User: The target is RNA 2',3'-cyclic phosphodiesterase from Alcanivorax.

Target sequence: MRCFIGVPVGGELAEECILLAAGHAGAAPLGNLHMTLAFMGECRAEQVEAMVPHLKTLAASFAAFSLPFTRCEPFPQERGPFLALTGALSPELEALHKGLEERLSDCGIHLEPRPFRPHVTLARPGHSLPVLTGEWRLLVSSFWLYQSQRGENDFPIYSPLARFPFSCP

Starting minibinder: GPDEALLRQFADEFRQNAQGADNATLEEIVDAFEDRLDDGLGKYAKFSAEDKAAAKRLANELRRELRR

Predicted complex (target, then binder):
């Protein structure tokens, strides 16, 4: 099964994301809004089961943090193909991503070495938009393990497999 | 067989969009390109069923090449 780890985008931030994508034919469905932390690709059921205790241990070592996205822009390139929220790799997010890499490696799951580029995909390709600057904050208080499947009607189906809450203060 | 000129244009566009993408973004790009092929609109209206099948295979090959 194709798997990734991510943070769902909901609440006020999701409402702002919908407004930013308004008028785009390829606007992401509300339920699909997320920030990917790690993409594992094709995983066997045994690998999915084996990673759960490692992910629980990692999540328990983090407190919730606020993550700013400062741009709404074409991504990953200047011309797209997507519209996304983007921002700097904060120390907390960098630690979380590195922790995920280490724990997944302990399970025999090796992420590819490309740089991590945090973003929230808002829309599939449309007209070029001007780059907007702002402050859109995501509360990062958990991460989820997802299965990703191709949908029949243009958007992936993301099925939550497990949730890993952070330690409460 | 599949139209080589159409497939070359497809590959060039794919590589251009995938430049600098991490693995998660690369998967999003593959899904978007496959959906465009299935819709058959705009520039993809010229693609025969054989062209679309070949383009989907090419997208997966390019994904593998770009994932180090």

Reply: All structures and outcomes here are computed predictions, and none has been checked by experiment.

User: What does E34W do in the binder's second helix?

Reply: It is predicted to be tolerated, with no clear gain. E34 forms a salt bridge with the target's R150, while tryptophan rests against that arginine, perhaps an even trade. The starting design remains the parent sequence.

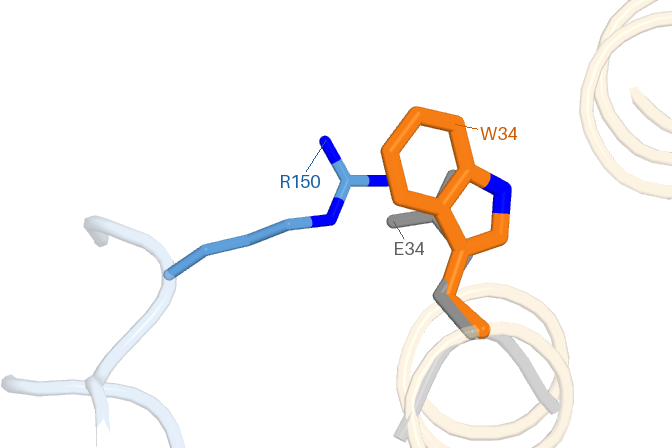
E34W beside the target's R150, with the old side chain gray, the new one orange and target residues blue. In every panel, a dashed line is a polar contact in that particular model; the text goes by what most predictions agree on, which may be fewer bonds.

User: And Q16E, in the first helix?

Reply: This change is expected to make little difference and is not kept. Q16 only grazes the target's Q77 and R79, and glutamate merely brushes Q77, forming no salt bridge.

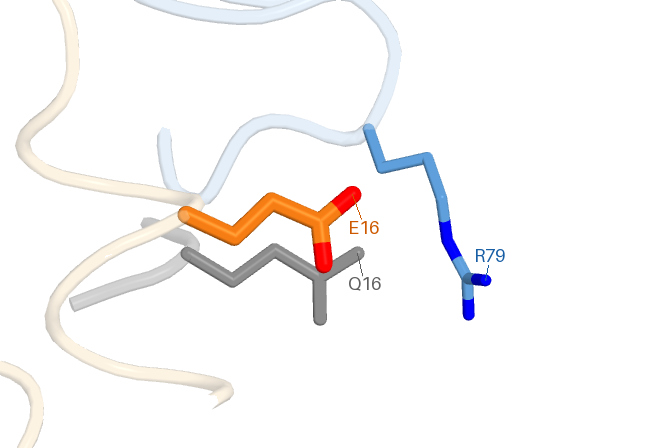
Q16E with the target's R79.

User: What about Q19L, in the following loop?

Reply: It is predicted to be harmless, but is not adopted. Both residues lie against the target's Q77 and hydrogen-bond to it through their backbone, which needs no particular side chain.

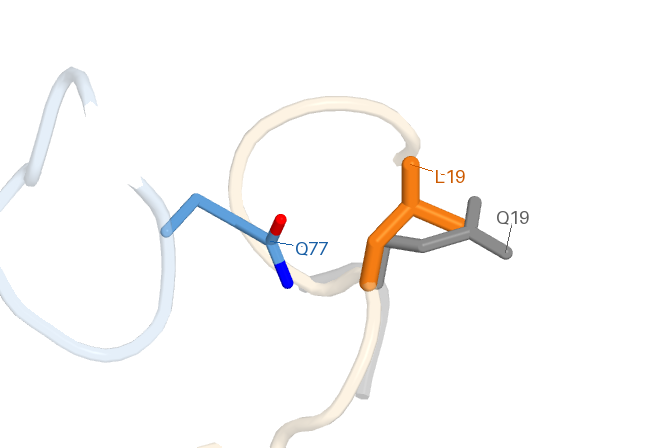
Q19L with the target's Q77.

User: How does N17Q fare in the first helix?

Reply: Predicted binding is essentially unchanged, so the parent sequence stays. The longer amide leans on the target's P81 just as asparagine does.

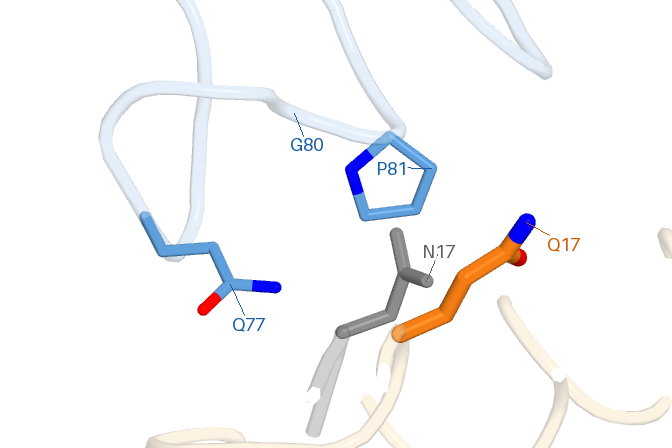
N17Q with the target's Q77, G80 and P81.

User: What happens with R67S, at the end of the third helix?

Reply: It is predicted to improve binding, and this candidate becomes the parent sequence. R67 only skims the target's E112 and R114, and serine just skims R114. Removing a positive charge near R114 may help, but the contacts give no clear explanation: the binder's A24 gains contact with the target's F39, while its D22 and D31 lose polar interactions.

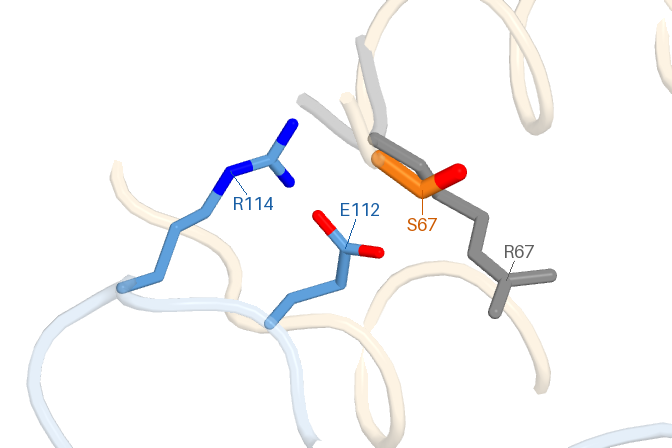
R67S with the target's E112 and R114.

User: And R68Q, next door?

Reply: The change is expected neither to help nor to hurt, and is set aside. The terminal arginine hardly reaches the target's E112 and R114, and glutamine makes no lasting contact, so little seems to be at stake.

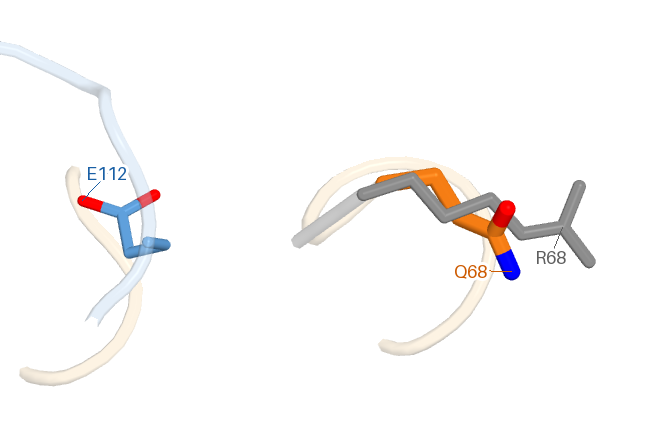
R68Q with the target's E112.

User: What does D31G do in the second helix?

Reply: It brings a large predicted loss and is dropped. In the parent sequence, D31 forms a salt bridge with the target's R124; with glycine, no reliable binding arrangement emerges. Losing the charge and loosening the helix could both contribute.

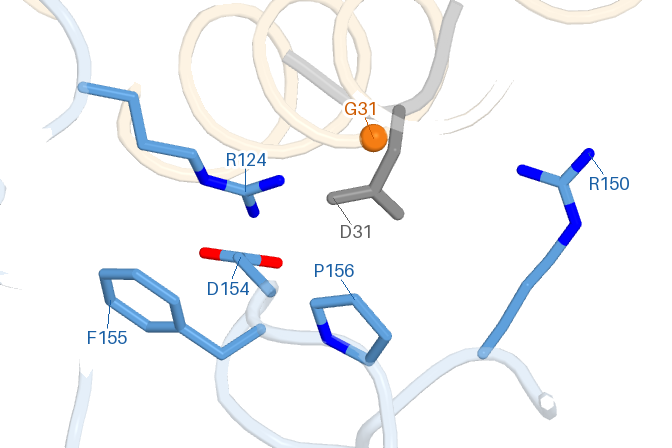
D31G with the target's R124, R150, D154, F155 and P156.

User: How about L66I, in the third helix?

Reply: It is predicted to be tolerated without benefit, leaving the parent sequence in place. Either residue hydrogen-bonds to the target's R114 through its backbone, so side-chain branching appears to matter little.

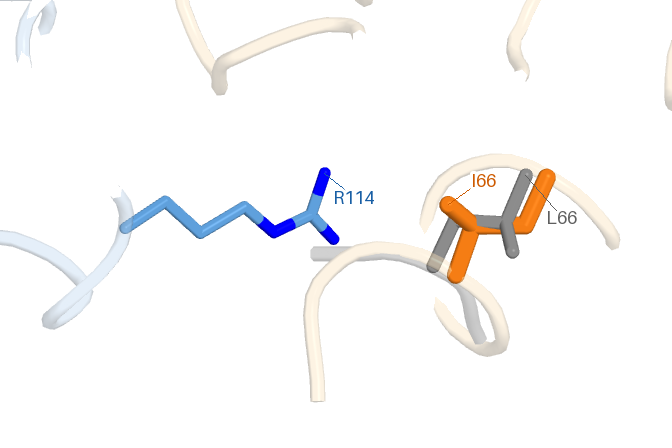
L66I with the target's R114.

User: What comes of A32L, in the second helix?

Reply: This change is expected to help greatly, and it joins R67S in the parent sequence. Alanine touches the target's F82 and R124, while leucine also reaches P81. The larger hydrophobic side chain probably fills the space between them better. Elsewhere, the binder's D22 settles against the target's R117 and regains a hydrogen bond to its backbone.

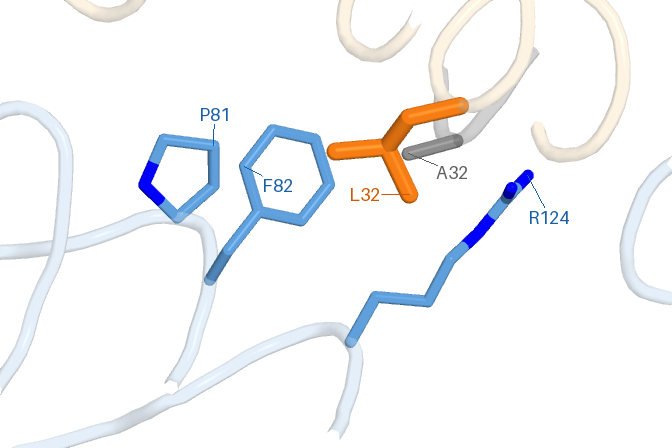
A32L with the target's P81, F82 and R124.

User: And D39N, further along that helix?

Reply: It is predicted to be very damaging and is not kept. D39 has no consistent target contact in the parent sequence, yet asparagine leaves the complex without a dependable structure. The contacts do not explain this.

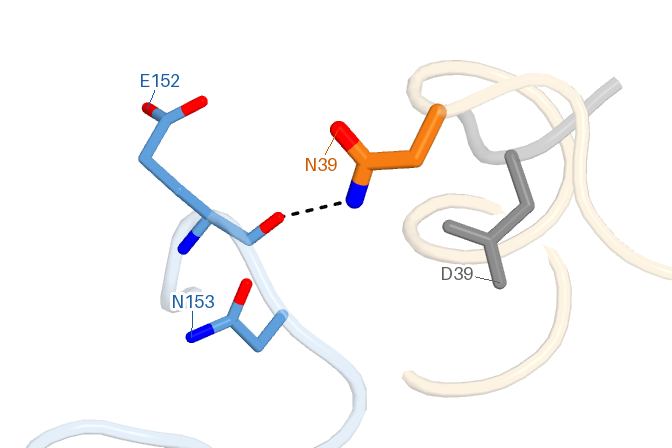
D39N with the target's E152 and N153.

User: What about D22E, in the loop before the second helix?

Reply: It is predicted to impair binding severely, so aspartate stays. D22 fits against the target's R117 and hydrogen-bonds to its backbone, whereas the candidate has no well-defined placement. The charge is the same, which suggests that side-chain length is critical here.

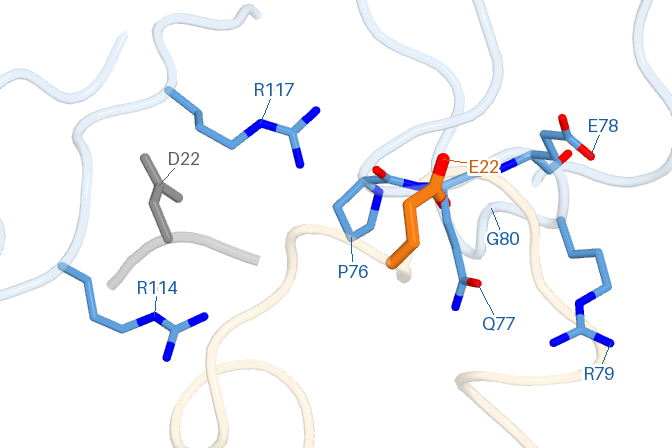
D22E, overlaid on the parent sequence's pose, with target residues including Q77, R114 and R117.

User: How does L32K compare?

Reply: Lysine is expected to hurt badly, and leucine is retained. Of leucine's target partners, P81, F82 and R124, lysine keeps only P81. A positive charge probably sits poorly beside an arginine and a nonpolar ring. The binder's D22 also loses its hold on the target's R117.

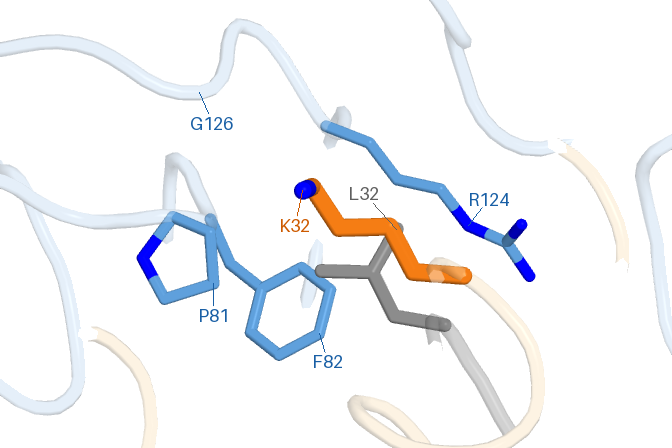
L32K with the target's P81, F82, R124 and G126.

User: What does E34Y do?

Reply: It gives a predicted gain and enters the parent sequence. Tyrosine gives up glutamate's salt bridge with the target's R150 but still lies against it, and the binder's E27 now pairs with that arginine. An aromatic ring may suit the flat, charged end of R150, though tryptophan's neutral result in the starting design cautions against assuming any ring helps.

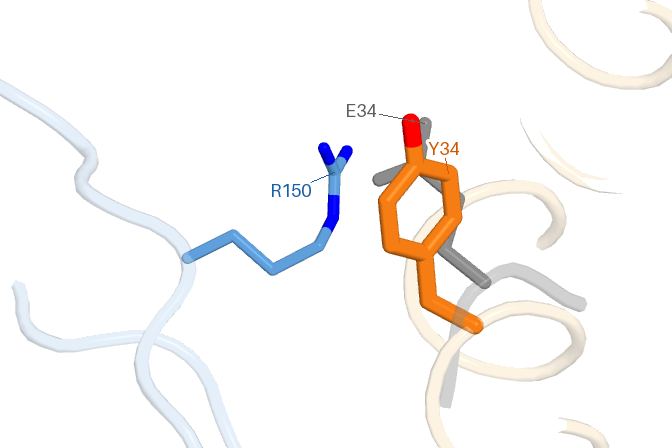
E34Y with the target's R150.

User: And E27L, in the same helix?

Reply: This change is predicted to be highly harmful and is discarded. E27 nestles against the target's R2 and F39 and forms salt bridges with R2 and R150. Leucine cannot pair with arginines, which likely explains why the candidate finds no convincing position on the target.

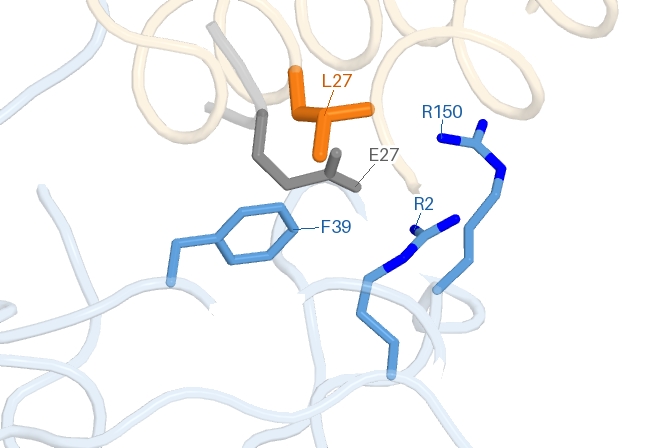
E27L with the target's R2, F39 and R150.

User: What about Q16Y, back in the first helix?

Reply: It is predicted to be harmless, with no real advantage, so the parent sequence stands. Q16 now makes a backbone hydrogen bond to the target's Q77. Tyrosine instead lies along Q77 and R79 and hydrogen-bonds to R79, apparently an equal exchange.

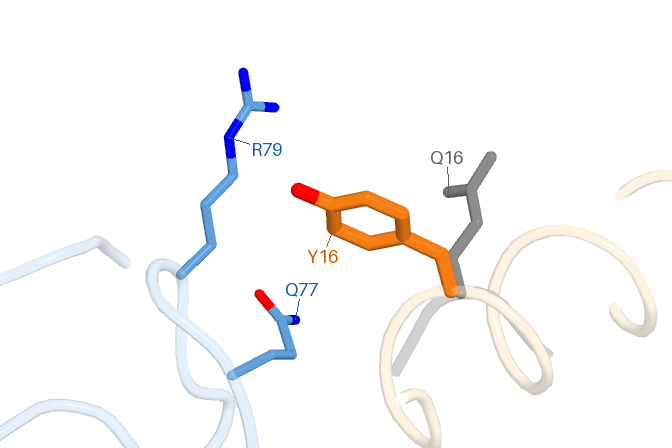
Q16Y with the target's Q77 and R79.

User: How does L26D fare in the second helix?

Reply: The result is a large predicted loss, and leucine stays. L26 rests against the target's R114. Aspartate could in principle pair with arginine, but no trustworthy complex results. Leucine's nonpolar bulk may be needed against R114 or within the binder's own fold.

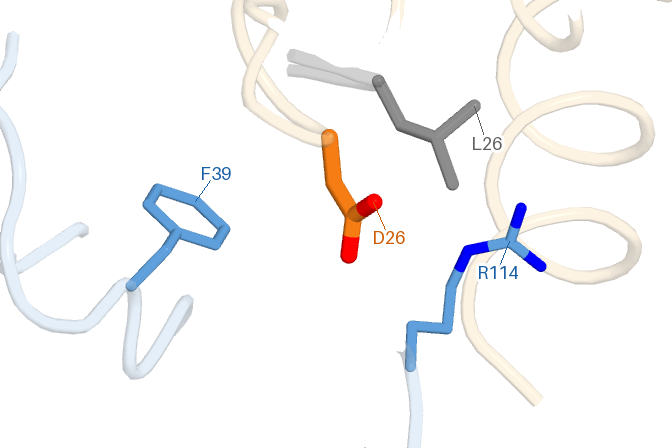
L26D, overlaid on the parent sequence's pose, with the target's F39 and R114.

User: And Y34F?

Reply: It is predicted to be tolerated, scarcely differing from the parent sequence, which keeps tyrosine. Both rings lie against the target's R150, so the hydroxyl seems dispensable.

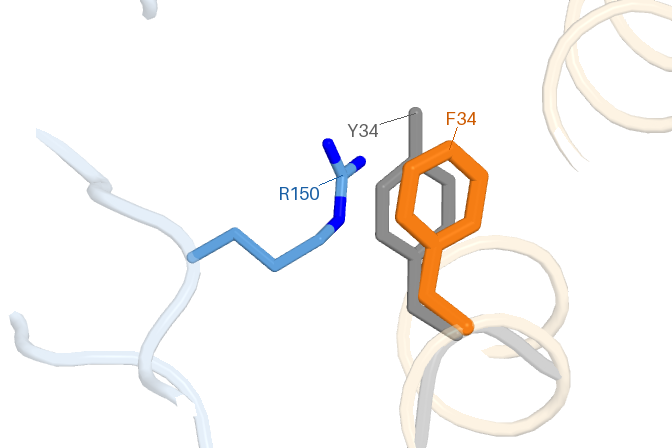
Y34F with the target's R150.

User: Which design is best overall?

Reply: The one carrying A32L/E34Y/R67S. It is predicted to bind far better than the starting design, with a confidently modelled interface.

Final sequence: GPDEALLRQFADEFRQNAQGADNATLEEIVDLFYDRLDDGLGKYAKFSAEDKAAAKRLANELRRELSR

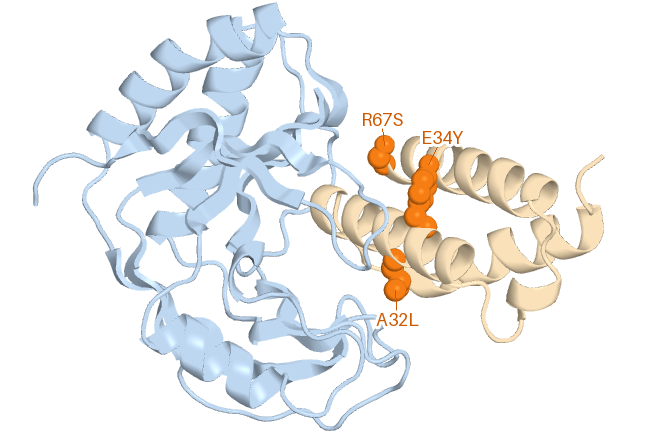
The whole final complex, with the target pale blue, the binder pale orange and the changed side chains as orange spheres.

User: What does this target want from a binder?

Reply: The predictions favor an interface carried by the second helix and the loop before it, combining acidic and hydrophobic side chains. They favor acids at binder positions 27 and 31, which both face the target's R2 and R150 in the final design, and a short aspartate at 22 against the target's R117. Leucine suits position 32, against the target's P81, F82 and R124, and position 26, against its R114. Tyrosine or phenylalanine suits position 34, beside the target's R150, and serine is preferred to arginine at 67.

The binder's T25 and I29 also contact the target's F82, its E28 hydrogen-bonds to the target's H119 and T121, and its D35 pairs with the target's R124, but no candidate tests these positions. Binder positions 16, 17, 19, 66 and 68 accept the changes tried without predicted benefit.

The predictions argue against putting charge in place of leucine at 26 or 32, removing the acids at 27 or 31, and lengthening D22. They also favor keeping D39, even though its contacts do not reveal why.